Scientist: Which surface of the target, a twin-arginine translocation signal domain-containing protein, does this 65-residue minibinder cover?

The target: MYRRRFLGMTACVAGLAGCIGESDRELYFHEGDPFIGFADMDNFSGTVRIVPSCRDEAVEVSITDGQPNESIPYVREELGEECSFEISIDNEHAKSVHIRGTEYGGVGIDEDGEVTMAIEII

The starting binder: QPHIYLTPAQALALVEANPENEEALRALARIILRNKYEAEGEDRERYQHAIDVIFSYLVRIEKRQ

Backbone model:
């Protein structure tokens, strides 16, 4: 189906090959690639809650002495997908972050529960 | 521009040689993500490990600022 597209350029797509979505060939993130991941958690112990804007379910991850019991589950389902995350530590809001379609973010947590983000544009 | 290709072992070695060099780490992240995009199976996991190490170093650098 050469006409598949995602948004608001209906008239453009209907009559034109390569008008939408077909012009970009630089694809470094594909389906299954994460938005964010745990990076450096020192010796932190506690609960991290992450609420995504792009999915219906939040996650709670238990961390013991810097070791999370699971990875952050949010992965891209389409090219260029963006998502914002609200990160809480032990039920207290700690950080809001937006991850663009060309970005990946490392989540750091220190012993006091302060969140640091390192984000790279690719 | 030619794409820089690193094997997973070369990628990790270069990352570990630059634990406090933010510019080098950010450049390596871009190169390694591009290599990961083309990789399959076990190699994708090895590239991801190198990326995880990069972001551990980048977070440590950010914490010191």
């Amino acid at each position: 189906m050469y006409r598949r597209r995602f948004l608001g350029m209906t008239a453009c797509v209907a009559g034109l090959a390569g008008c939408i979505g077909e012009s970009d060939r630089e694809l470094y993130f594909h389906e299954g690639d994460p938005f964010i991941g745990f990076a450096d958690m020192d010796n932190f112990s506690g609960t991290v809650r992450i609420v995504p804007s792009c999915r219906d379910e939040a996650v709670e991850v238990s961390i013991t002495d810097g070791q999370p019991n699971e990875s952050i589950p949010y992965v891209r389902e389409e090219l260029g997908e963006e998502c914002s995350f609200e990160i809480s530590i032990d039920n207290e809001h700690a950080k809001s972050v937006h991850i663009r379609g060309t970005e990946y973010g490392g989540v750091g947590i220190d012993e006091d529960g302060e969140v640091t983000m390192a984000i790279e544009i690719i | 521009q030619p794409h820089i290709y690193l094997t997973p072992a070369q990628a990790l070695a270069l990352v570990e040689a630059n634990p406090e060099n933010e510019e080098a780490l950010r450049a390596l992240a871009r190169i390694i993500l591009r290599n990961k995009y083309e990789a399959e199976g076990e190699d994708r996991e090895r590239y991801q490990h190198a990326i995880d190490v990069i972001f551990s170093y980048l977070v440590r650098i950010e914490k010191r600022q």

Colleague: Its second and third helices lie across several strands and the neighbouring loops, a surface mixing acidic and hydrophobic side chains. All structures and binding effects here come from prediction, not laboratory measurement.

Scientist: The first candidate is E62D. The binder's E62, in helix 3, rests against target T116.

Colleague: Predicted binding is reduced. Aspartate still touches T116, but the binder shifts, perhaps to accommodate the shorter side chain. We keep the start as the working design.

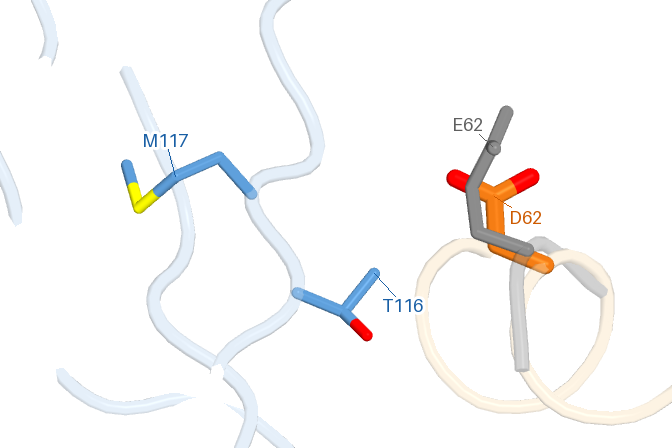
E62D beside target T116 and M117, with the old side chain gray, the new orange and target residues blue. Here and below, any dashes link polar atoms that lie close in one sampled model; some don't hold up in repeat predictions, and the text doesn't count them.

Scientist: What about R30H+R60Y? R30, in helix 2, pairs with target E120 and touches I122; R60, in helix 3, pairs with target D40.

Colleague: It is a much poorer predicted binder, with no reliable placement. Removing two salt bridges to an acidic surface may be responsible, but neither mutation is isolated.

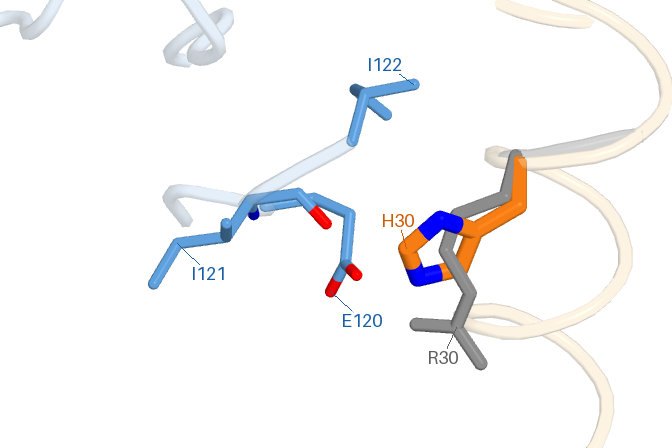
R30H overlaid on the earlier pose, near target E120, I121 and I122.

Scientist: And V59Q? That helix 3 valine sits against target A39, G108 and T116.

Colleague: Predicted binding is sharply reduced, and the binder's position becomes uncertain. Those small target residues probably form a close-fitting floor that suits a compact hydrophobe better than a longer, polar glutamine.

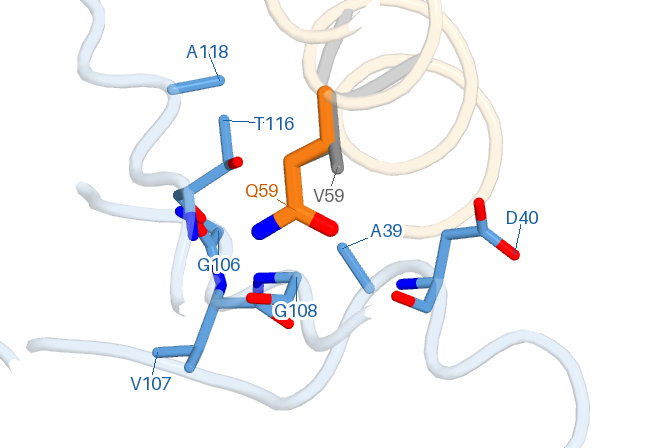
V59Q overlaid on the earlier pose, by target A39, G108 and T116.

Scientist: L33V changes a helix 2 leucine that lies against target F29 and I122.

Colleague: Predicted binding is improved, so this becomes the working design. Valine keeps I122 but lets go of F29, and the contacts don't explain the gain.

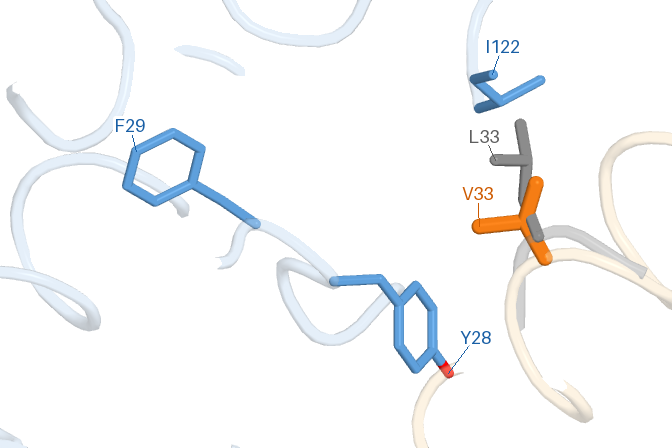
L33V with target Y28, F29 and I122.

Scientist: What does E62D do in this background, where the glutamate still meets target T116?

Colleague: Again it makes a poorer predicted binder. Aspartate touches T116, but the binder's K63 no longer does. With the charge conserved, both results suggest that glutamate's extra reach matters.

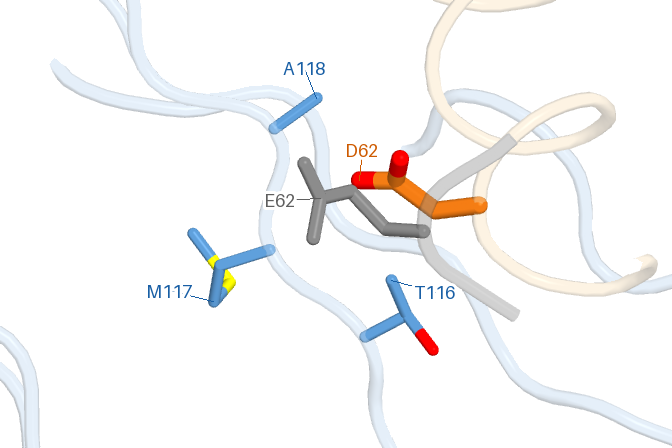
E62D near target T116, M117 and A118.

Scientist: Then K63F? This lysine, late in helix 3, forms salt bridges with target D40 and D42, hydrogen-bonds to the backbone of D40 and I109, and touches G108, D110 and T116.

Colleague: Predicted binding is greatly reduced, and no dependable pose emerges. Phenylalanine offers neither charge nor side-chain hydrogen bonds, so it presumably cannot satisfy this acidic site.

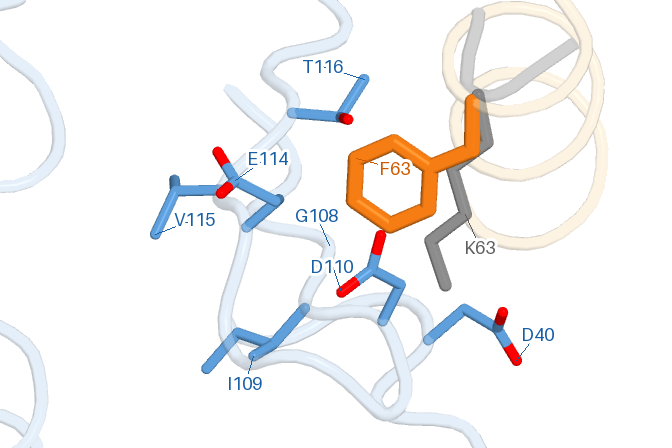
K63F overlaid on the earlier pose, among target D40, I109, D110 and T116.

Scientist: E23R+K36R changes two helix 2 residues, neither in steady contact with the target in the working design.

Colleague: The result is a better predicted binder, and we carry both forward. R36 pairs with target D33, while R23 makes no lasting contact. The salt bridge may help, as may the more positive overall charge; this candidate cannot separate them.

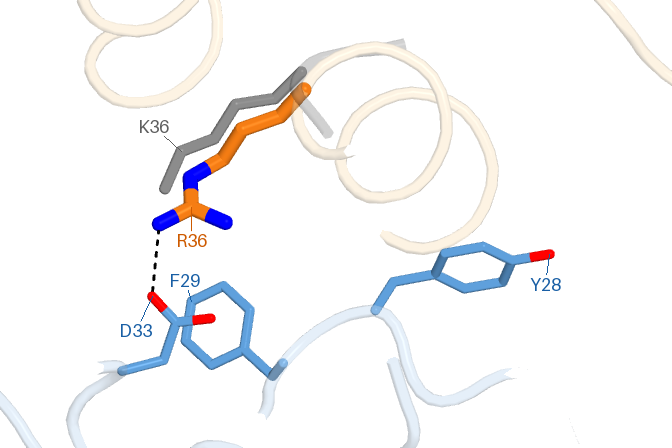
K36R beside target Y28, F29 and D33.

Scientist: How about A29V+V33Y? In helix 2, A29 grazes target I122, while V33 now touches target Y28, F29 and I122.

Colleague: With this pair predicted binding is improved, giving a new working design. V29 meets target E120, Y33 lies against F29 and I122, and the binder's Y37 gains contact with F29. Together the larger side chains probably fill this patch more fully.

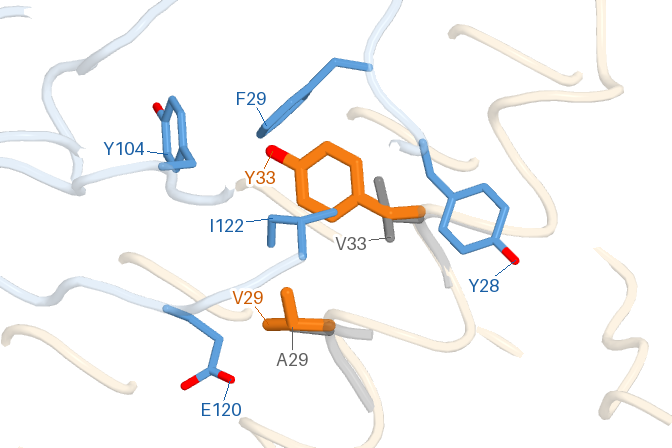
A29V+V33Y with target Y28, F29, Y104, E120 and I122.

Scientist: Next is R26H+R44S. R26, in helix 2, pairs with target E120 and hydrogen-bonds to the I119 backbone. R44, in helix 3, touches target H30.

Colleague: Predicted binding is essentially unchanged, so the working design stands. H26 hydrogen-bonds to E120, and S44 has no steady partner. Apparently neither arginine is essential, perhaps because histidine partly substitutes at 26.

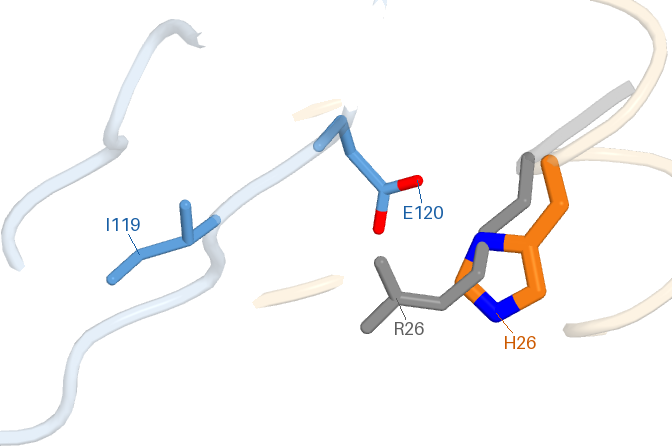
R26H next to target I119 and E120.

Scientist: And R44K+L58F, both in helix 3? R44 touches target H30, and L58 only brushes target A118.

Colleague: That is a far poorer predicted binder. K44 loses H30, F58 presses on E120, and the pose moves, costing R26 and R36 their hydrogen bonds to the target backbone. Since the serine candidate tolerates losing the H30 contact, I suspect the bulky phenylalanine, though it isn't isolated.

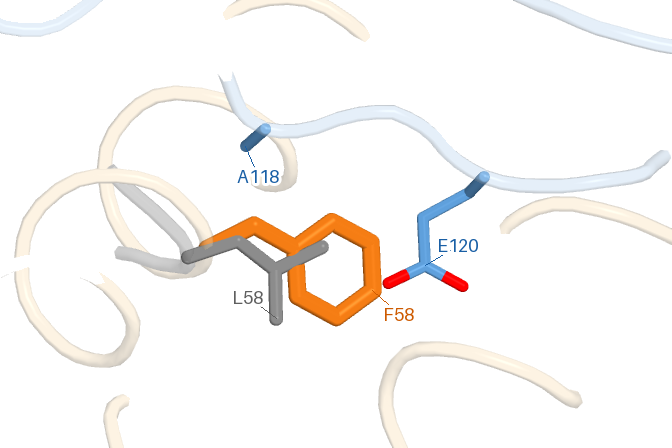
L58F by target A118 and E120.

Scientist: S56P alters a helix 3 serine that makes only glancing contact with target A39 and D40.

Colleague: Predicted binding stays about level, and we leave it out. Proline settles against A39, while the binder's R34 and R36 lose hydrogen bonds to target Y28. The new packing may offset those losses and proline's usual strain on a helix.

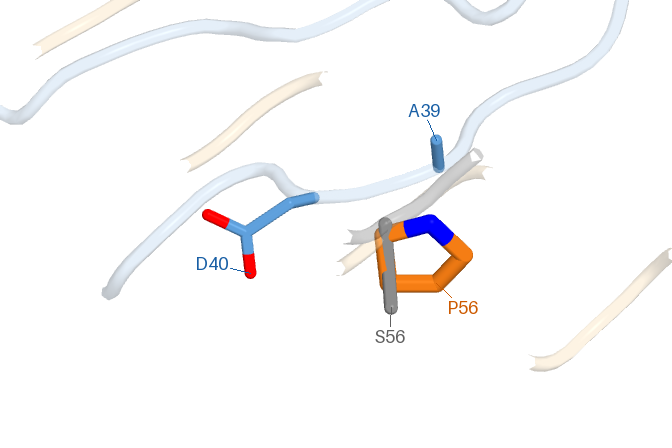
S56P near target A39 and D40.

Scientist: What of V29F+V59F? V29 touches target E120, and V59 rests on target A39 and G108.

Colleague: Predicted binding is strongly reduced. The ring at 29 adds target Y104, and the ring at 59 spreads over D40, V107, G108 and T116 through A118. But the binder shifts, losing R60's salt bridge and the backbone hydrogen bonds made by R26 and R36. The added bulk probably pushes these polar partners apart.

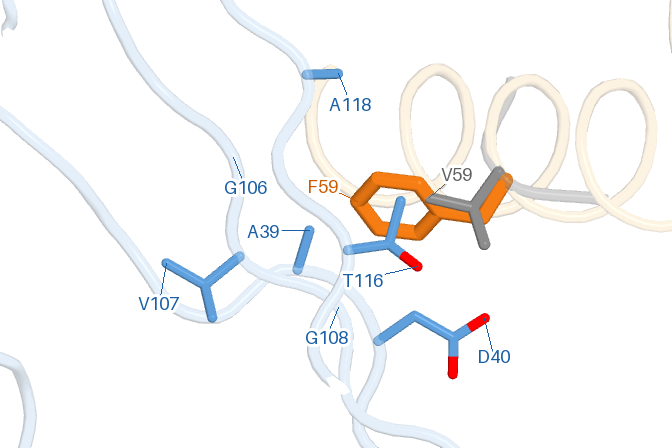
V59F near target D40, G108 and T116, with the old binder overlaid on the new pose.

Scientist: R34E reverses the charge of a helix 2 residue that touches and hydrogen-bonds to target Y28.

Colleague: Predicted binding is about the same, so the arginine stays. Glutamate makes both kinds of contact too, suggesting that the sign of the charge matters little here.

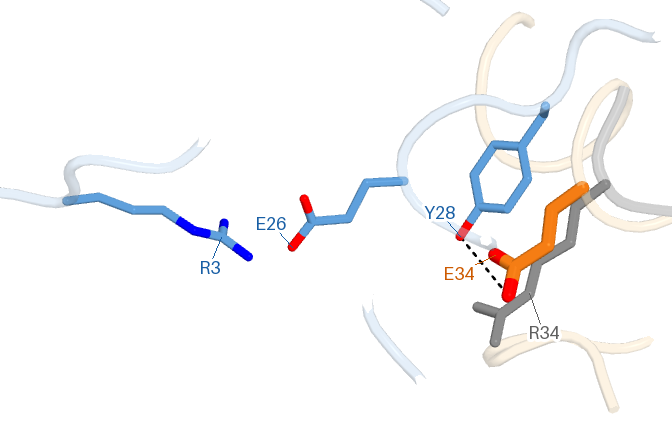
R34E with target R3, E26 and Y28.

Scientist: And R36K? The arginine now pairs with target D33 and hydrogen-bonds to the backbone of target Y28.

Colleague: Restoring lysine gives a much poorer predicted binder. The salt bridge survives, but the hydrogen bond goes, as does the contact between binder Y33 and target F29. Arginine's broad guanidinium group can probably hold both partners at once. Other candidates lose that hydrogen bond with little effect, though, so it is only a partial explanation.

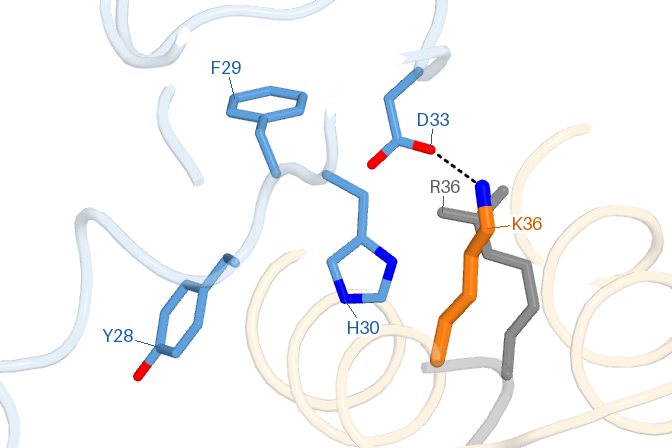
R36K beside target Y28, F29, H30 and D33.

Scientist: Y33F removes the hydroxyl from the binder ring lying against target F29 and I122.

Colleague: Predicted binding is effectively unchanged, and we keep tyrosine. Phenylalanine retains both contacts and adds target Y104, although R34 and R36 lose their hydrogen bonds to Y28. The hydroxyl seems dispensable.

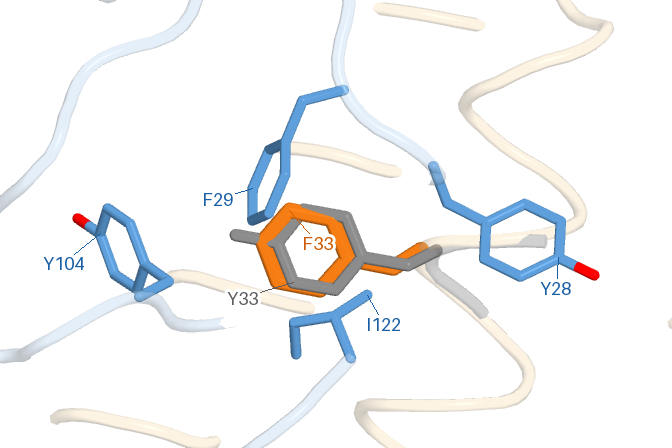
Y33F among target Y28, F29, Y104 and I122.

Scientist: How does R30H+E38Q fare? R30 pairs with target E120 and touches I122; E38, also in helix 2, has no steady target partner.

Colleague: It is neither a better nor a poorer predicted binder, and isn't adopted. The binder's H30 touches target Y28 instead, and Q38 stays free. R30's salt bridge looks expendable, which casts suspicion on R60Y in the earlier pair, though the background differs.

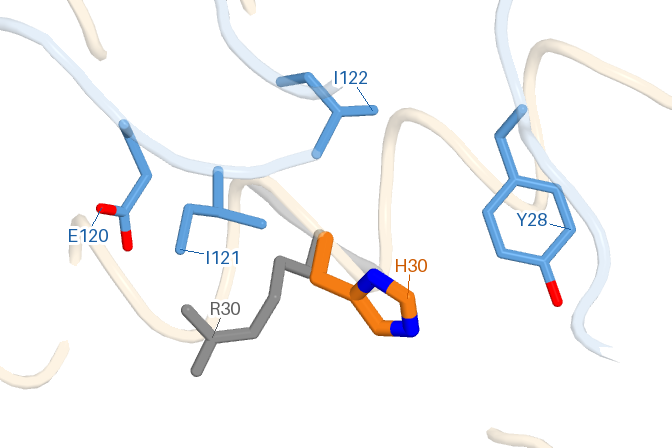
R30H with target Y28, E120, I121 and I122.

Scientist: Consider V59K+E62A. V59 sits on target A39 and G108, and E62 against target T116.

Colleague: Here predicted binding is heavily reduced, with no trustworthy pose. Either mutation could contribute: lysine brings a long, charged chain to a seemingly tight spot, and alanine is even shorter than aspartate.

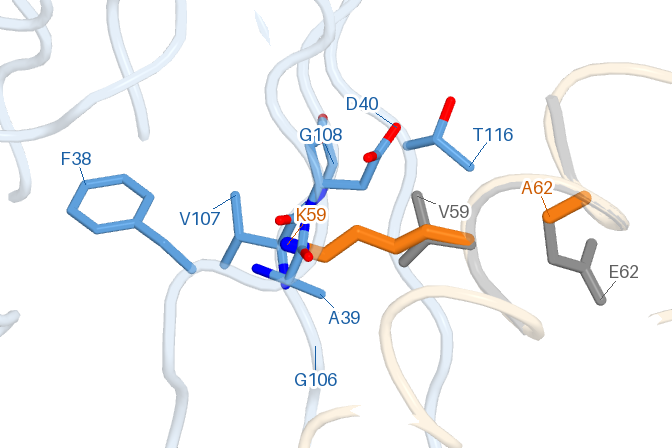
V59K+E62A overlaid on the earlier pose, near target A39, G108 and T116.

Scientist: And Y37G+E38Q? In helix 2, Y37 touches target Y28, F29 and H30, with a backbone hydrogen bond to H30. E38 has no lasting contact.

Colleague: Predicted binding is roughly unchanged, so the working design remains. Neither new residue holds on to the target. The contacts don't explain why losing so much packing costs so little.

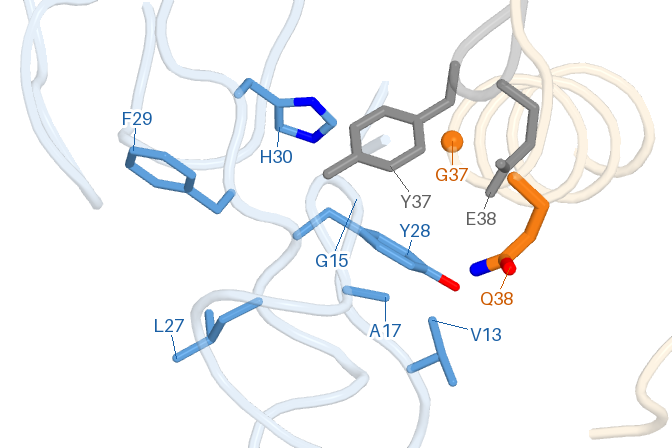
Y37G+E38Q near target L27, Y28, F29 and H30.

Scientist: Which design comes out best overall?

Colleague: The one carrying E23R+A29V+L33Y+K36R relative to the start. It is a far better predicted binder, with a confidently modelled interface.

Its sequence: QPHIYLTPAQALALVEANPENERALRALVRIIYRNRYEAEGEDRERYQHAIDVIFSYLVRIEKRQ

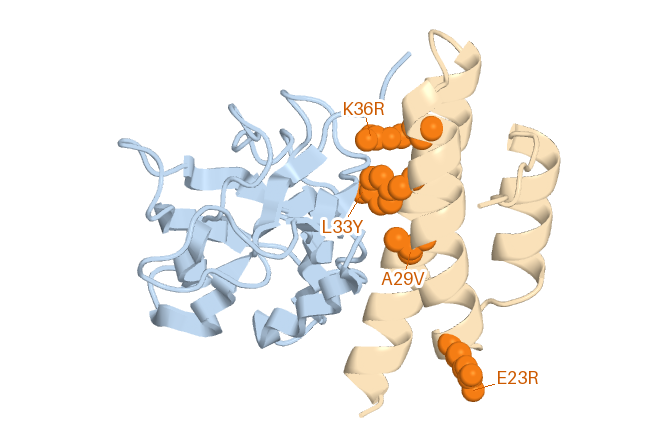
The final complex, with the target pale blue, the binder pale orange and side chains differing from the start as orange spheres.

Scientist: So what does this target want from a binder?

Colleague: In helix 3, the predictions favor a compact valine at 59 over target A39 and G108, glutamate rather than aspartate at 62 against T116, and lysine at 63 for D40, D42 and the nearby backbone. Arginine at 60, facing D40, is probably worth keeping. In helix 2, they favor arginine over lysine at 36, between target D33 and Y28, and valine at 29 together with an aromatic ring at 33 against F29 and I122.

Binder positions 26, 30, 34, 37, 44 and 56 tolerate at least one substitution, despite their contacts. The predictions argue against long or polar side chains at 59, phenylalanine at 63 and, less certainly because the mutations come in pairs, large rings at 29, 58, 59 and 60.